Side-chain requirements for a minibinder against a Burkholderiaceae histone acetyltransferase

An arginine projecting from a helix was the most distinctive residue of the site on the target, a histone acetyltransferase from a Burkholderiaceae bacterium. Two aspartates and two tyrosines of the starting design, an 87-residue minibinder, converged on its side chain. All structures and binding outcomes described here were computed, not measured.

Target sequence: MEGIQLRNMREPDIAAVFAIQREQYGDGFIEPDHVLSARLAAFPQTAWVAADDAGICAYLVGYPSVVGQVTPLGGIFAAHEHPDTMYLHDLAVARRATGSGVAGALIRHAWRTGIGMGVHCSSLVSVQDSQAFWRRHGYGELGLMDERQQEHLATYGQAANYMVRTLD

Starting binder sequence: MKSTYKAKINGNSIEIVIDEDGIYIYVDLADGEMFAIKYPEKYARLLKEGKMSKKERREFVKERLKEYPEMKPFKKLLYKAFGLKEK

In silico complex, binder last:
Amino acid sequence: MEGIQLRNMREPDIAAVFAIQREQYGDGFIEPDHVLSARLAAFPQTAWVAADDAGICAYLVGYPSVVGQVTPLGGIFAAHEHPDTMYLHDLAVARRATGSGVAGALIRHAWRTGIGMGVHCSSLVSVQDSQAFWRRHGYGELGLMDERQQEHLATYGQAANYMVRTLD
Amino acid sequence: MKSTYKAKINGNSIEIVIDEDGIYIYVDLADGEMFAIKYPEKYARLLKEGKMSKKERREFVKERLKEYPEMKPFKKLLYKAFGLKEK
């Protein structure tokens, strides 16, 4: 019986994570590997990889944040004194693992981790045409009232939407 | 239908969830490390429908205990989740 392992990301994984990022994103969304490493060093408990028998096939990185706050593209993961949401920053699946259910498994794992940390929401920025995917996972749009957060959202382009769901 | 089995021993915990998405085994270690194994929906369905024999279920548990030593303290729970008695 073949399973997919979900685990905390570690520094040696960064090369594989970066390779998946390059495969799945256009140049405008690529974040350098030193940014990935810095985020991992700051928030090791909310960075995950998925692996099958061929190796790492997907990743998800996030951190405890505050509803209404958007991490700009290429920005750091800032620590918050009283986080209330599991912010999902980047989710990517290798082409060979597309349709395997691994994205949903990683998202579910992140929700479970958030509940264990005591946050009751999850939040993200949907880019391009991914809004329907996130709606199927229970996220809905939330308007940003703060100008600085609107500017952070704008770093993802015109079609980006800030989305939130509650966690049980 | 969702079935959940949980145990905690010496700060380590396991949670086994069997539902329409698959079989999830979550391991949370006392040092804050965690991992999980997800098995496809078809195996959860075979288990629920009684199409996985007692021998197949026992071998599944044995292989998990061999592959993941962190699960060994939770042997009784793993057998229970698969409808078995520990020998």

That arginine, R108, shared its helix with target A105, H109, R112 and T113, and the binder's sheet lay against this surface. Alongside, the binder's fourth strand paired with the target strand running from I4 to N8. Each candidate was made from, and compared with, the best design up to that point, termed the parent sequence.

1. Y26F in the binder's third strand and F60V in its second helix were together predicted to weaken binding greatly. F26 still lay against target H109 and R112 but lacked the hydroxyl that had hydrogen-bonded to R108. The smaller V60 remained in contact with target M1. Either the missing hydroxyl or the reduced bulk could have been responsible.

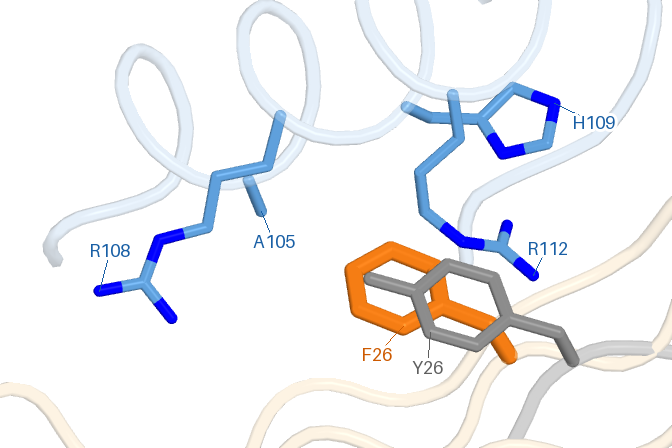
Y26F is shown near target R108, H109 and R112, with the old side chain gray, the new one orange and target residues blue. Only one of the repeated predictions is pictured each time, with dashes for its possible hydrogen bonds; the description keeps to bonds found in a majority of the models.

2. With M34D and A36G, both in the fourth strand, predicted affinity fell sharply. Binder M34 had contacted target N8 and H109, while A36 had paired its backbone with target L6. The candidate could not be placed reliably on the target, so its contacts were unknown, although aspartate and glycine are both poor strand formers.

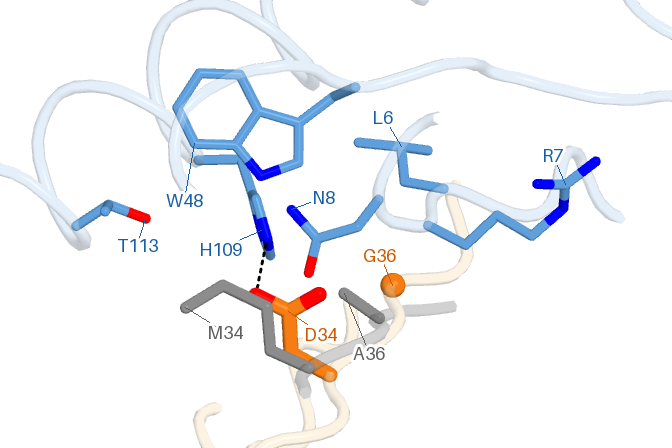
M34D and A36G are shown with target L6, N8 and H109.

3. The candidate carrying Y24F in the third strand and M34Q was predicted to bind more tightly. F24 kept the tyrosine's contacts with target A105 and R108, whereas Q34 gave up target N8 and hydrogen-bonded to H109 and T113. Elsewhere, binder K38 reached target S100 and G101, and binder Y26 lost its contacts with R108 and H109. The amide may have suited this polar part of the helix, but neither substitution was tested alone. Both passed into the new parent sequence.

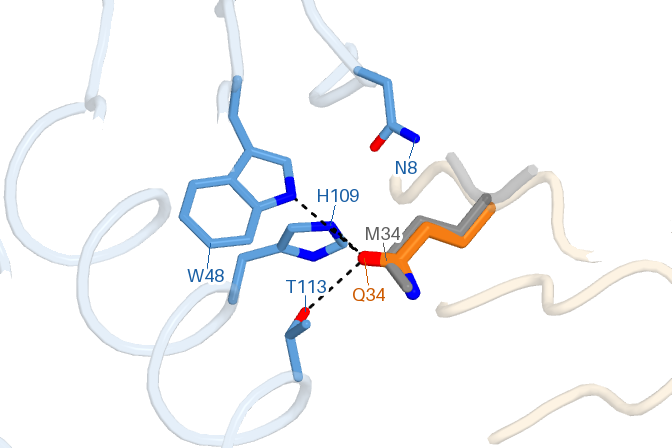
M34Q is shown among target N8, W48, H109 and T113.

4. K38Q, in the fourth strand, was predicted to weaken binding. Glutamine preserved the backbone pairing with target I4 and the contact with A105, but lost lysine's hydrogen bond to the S100 backbone and its contact with G101. The shorter side chain apparently fell short of this target loop.

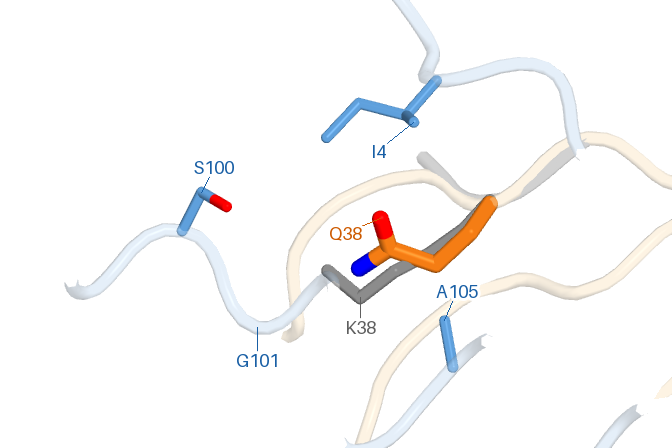
K38Q is shown beside target I4, S100, G101 and A105.

5. Predicted affinity fell steeply when Q34D was combined with A36T. In the parent sequence, Q34 had bonded to target H109 and T113, and A36 had rested on L6. No dependable model of the new complex emerged, so contacts could not show whether the added charge or the branched side chain was at fault.

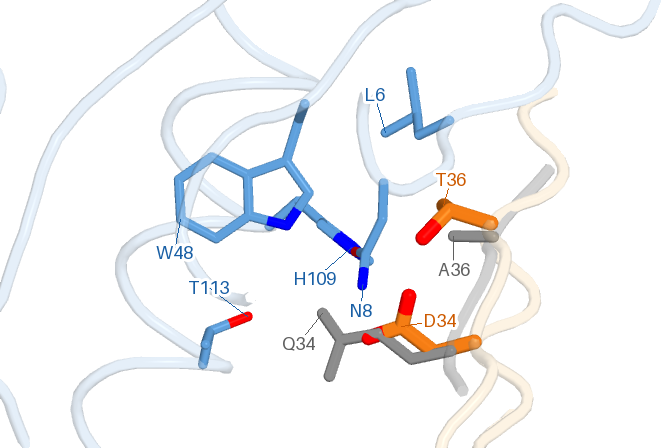
Q34D and A36T, laid onto the earlier design's pose, are shown with target L6, H109 and T113.

6. F35V and A36L, neighbors in the fourth strand, gave a candidate predicted to bind far more weakly. Valine lost the contact that the aromatic ring had made with target R7. Leucine kept the pairing with target L6 and extended to H109, while binder Q34 lost its bond to T113. Both the uncovered arginine and crowding at position 36 were plausible causes.

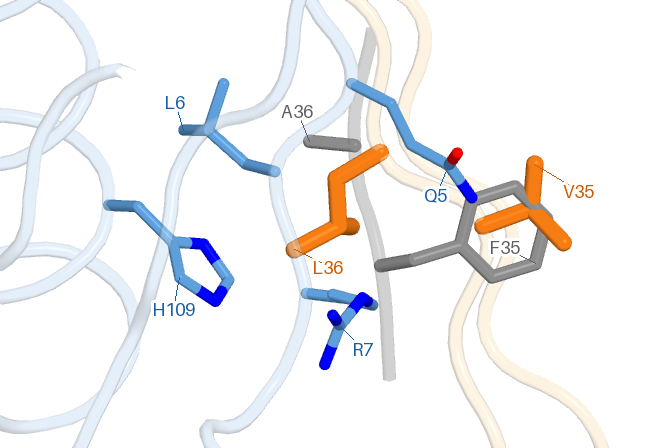
F35V and A36L are shown against target Q5, L6, R7 and H109.

7. Q34N left predicted affinity essentially unchanged, and glutamine was retained. The shorter amide only grazed target R7, N8 and H109, without the bonds to H109 and T113. Those bonds therefore seemed to contribute little.

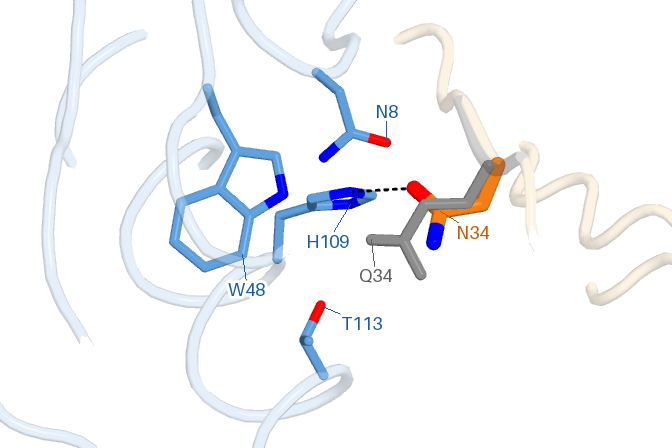
Q34N is shown with target N8, W48, H109 and T113.

8. The pair E20D and A36H was predicted to weaken binding severely, and the candidate had no reliable placement. Binder E20, in a loop, had made no stable contact with the target. Suspicion thus fell mainly on the histidine, which put a ring where a methyl group had met target L6.

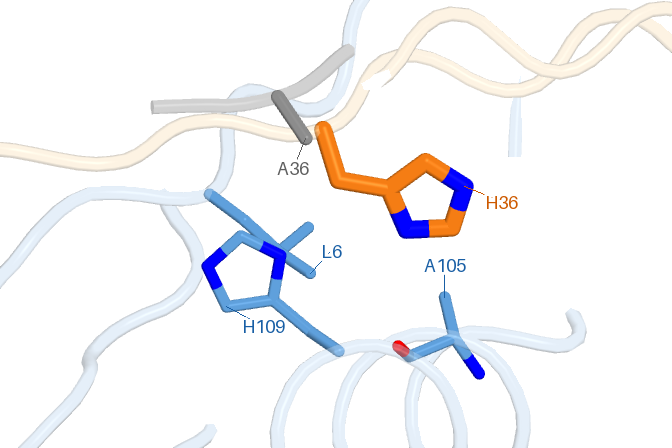
A36H is shown near target L6, A105 and H109.

9. With V17E in the second strand and K38R, the binder was predicted to bind about as tightly as the parent sequence, and neither substitution was kept. Arginine reproduced lysine's contacts with target I4, S100, G101 and A105. E17 formed a salt bridge with target R108, which valine had scarcely reached, and binder Y26 regained its contacts with R108 and H109. These gains may have been offset as binder K2 came close to the like-charged R108 and Q34 lost its bond to target T113.

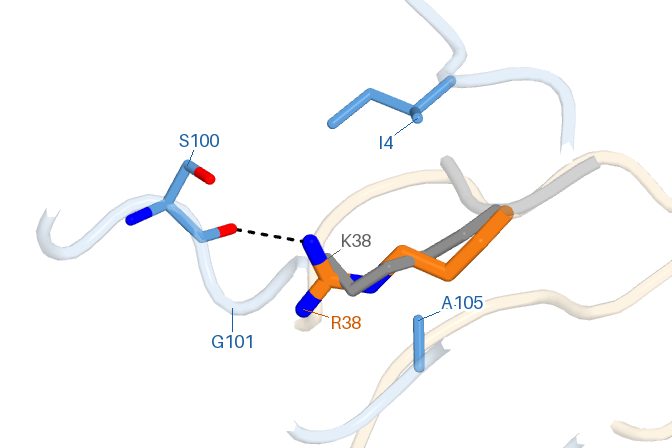
K38R is shown beside target I4, S100, G101 and A105.

10. Predicted affinity rose with K38F. The hydrogen bond to target S100 disappeared, but the backbone pairing persisted and the ring settled among target I4, G101, V102 and A105. Binder I37 and M52 gained contacts with target Q5 and M1, respectively, while Q34 released T113. Considered with the glutamine and arginine results, this suggested that position 38 benefited from reaching G101 and covering the nonpolar surface around it, with no need for a charge. K38F joined the parent sequence.

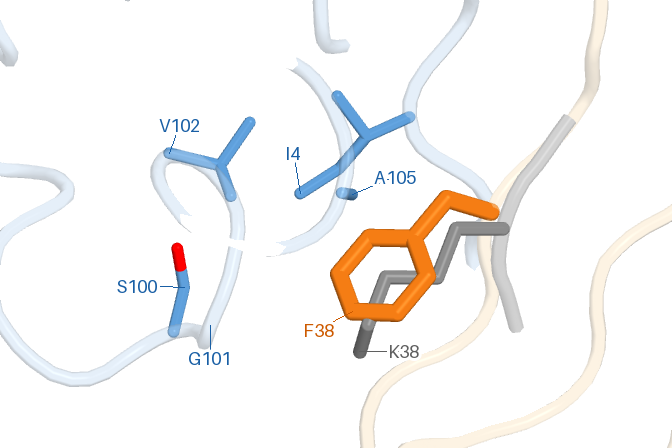
K38F is shown among target I4, S100, G101, V102 and A105.

11. Y39F, further along the fourth strand, made no appreciable difference to predicted affinity and was not adopted. Either ring lay against target M1, E2 and G3, so the hydroxyl appeared dispensable. Binder I37 lost its contact with target Q5 at no evident cost.

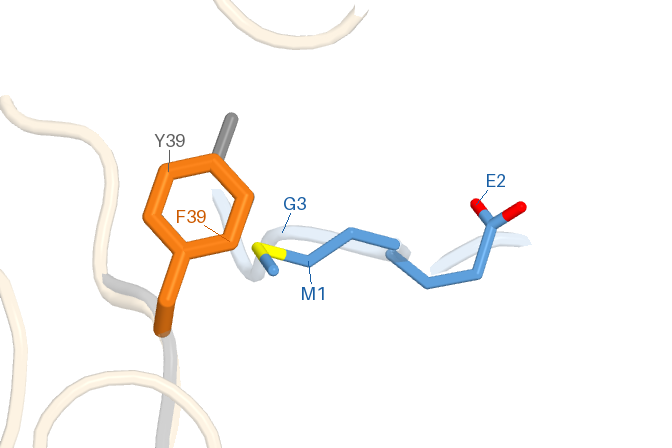
Y39F is shown against target M1, E2 and G3.

12. Predicted affinity held steady with I37L, also in the fourth strand. Leucine touched target Q5 as isoleucine had, and binder I23 gained a contact with target M1. The position seemed to accept either isomer, and the parent sequence kept isoleucine.

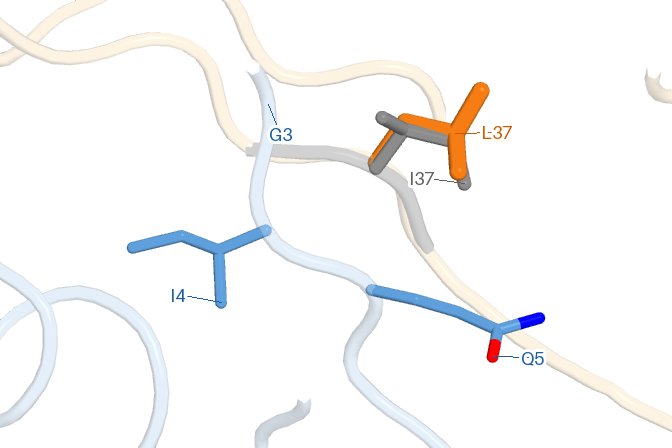
I37L is shown with target G3, I4 and Q5.

13. Combining A36W with I37L was predicted to weaken binding greatly. L37 still touched target Q5, and tryptophan kept the L6 pairing while adding contacts with target R7, W48 and H109. Because I37L alone had been neutral, the loss pointed to A36W. The extra contacts did not explain it, but the indole was probably too large for the space between the target's strand and helix.

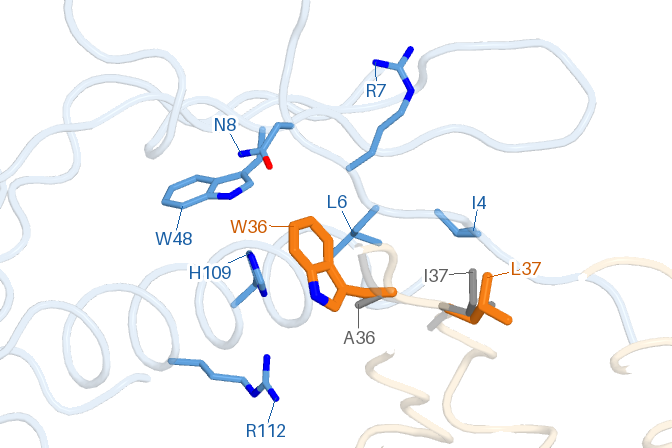
A36W and I37L are shown with target L6, R7, W48 and H109.

14. A candidate bearing Y26I and A36W was predicted to bind much more weakly. Isoleucine nearly lost the tyrosine's contact with target R112. Tryptophan, still paired with target L6, now lay against R108, H109 and R112, and both it and binder Q34 hydrogen-bonded to H109. Additional contacts again failed to signal a better fit, although the share owed to Y26I was unresolved.

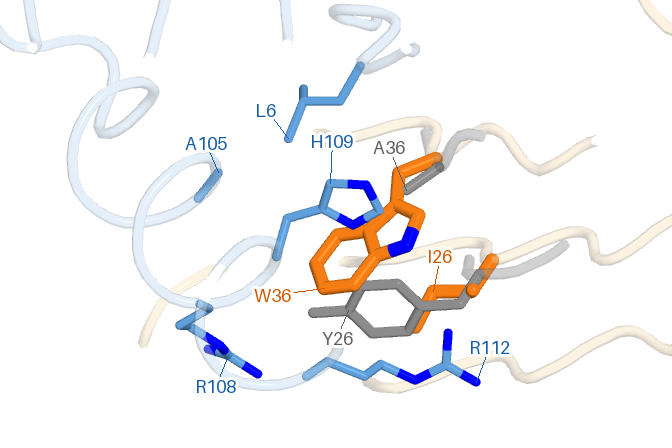
Y26I and A36W are shown with target L6, R108, H109 and R112.

15. E15R in the second strand, together with F35P, produced a large fall in predicted affinity. The salt bridge from E15 to target R112 gave way to two neighboring positive charges. Proline, which lacks a backbone NH and tends to disrupt strands, lost the contact with target R7, and the contacts of binder I37 and F38 also shifted. Repulsion and strand distortion could each have contributed.

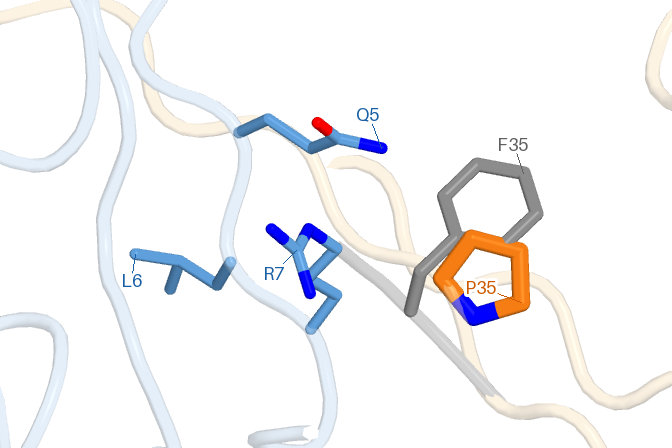
F35P is shown beside target Q5, L6 and R7.

16. The loop substitution D21A, paired with Y26L, was predicted to weaken binding markedly. Alanine gave up a salt bridge with target R108, while leucine maintained contact with R112. Binder I37 also lost touch with target Q5, and F38 no longer packed against I4. The missing charge pair was a reasonable explanation, but its effect could not be separated from removal of the ring.

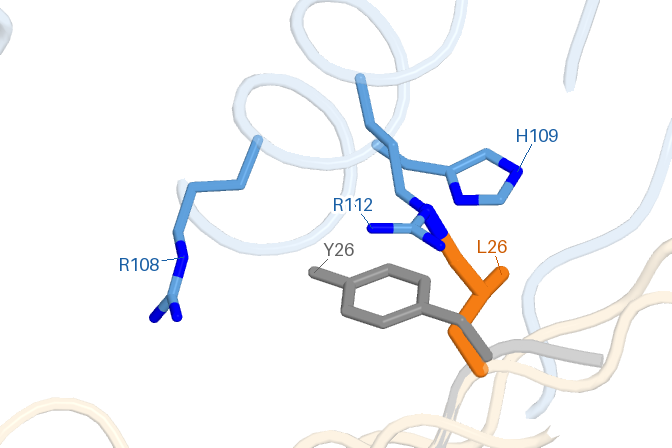
Y26L is shown near target R108, H109 and R112.

The best design overall was candidate 10, which carried Y24F, M34Q and K38F. Its interface was modelled with confidence, and it was predicted to bind far more tightly than the starting design.

Final binder sequence: MKSTYKAKINGNSIEIVIDEDGIFIYVDLADGEQFAIFYPEKYARLLKEGKMSKKERREFVKERLKEYPEMKPFKKLLYKAFGLKEK

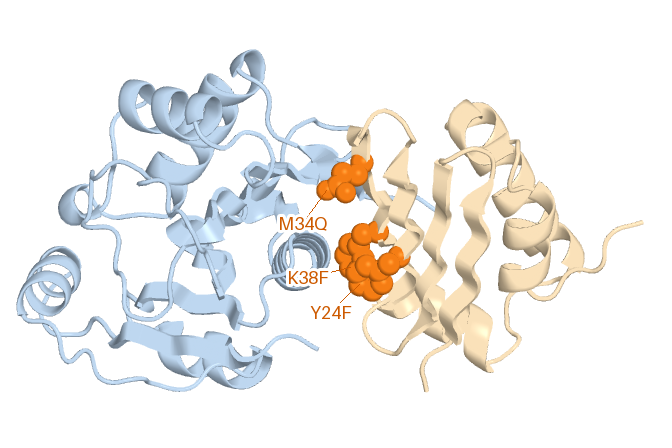
The final complex is shown with the target pale blue, the binder pale orange and side chains differing from the start as orange spheres.

The predictions favored a binder strand paired with target L6 and I4 through the backbones of positions 36 and 38. Alanine was preferred at 36, since every candidate replacing it fared far worse, although each carried a second substitution and only the effect of tryptophan could be separated. Position 38 did best with phenylalanine covering the nonpolar patch at target I4, G101, V102 and A105. Binder F35 against target R7 appeared worth preserving, whereas positions 34, 37 and 39 tolerated conservative exchanges of amide, aliphatic and aromatic side chains, respectively.

Along the target helix, the favored design met R108 with binder D19, D21 and F24, and R112 with binder E15, D28 and Y26, giving each arginine both acidic and aromatic partners. On the evidence of paired substitutions, the predictions argued against removing or reversing those charges, replacing Y26, or placing aspartate at 34, proline at 35 or glycine at 36. They also disfavored extra bulk at 36, even where it added contacts.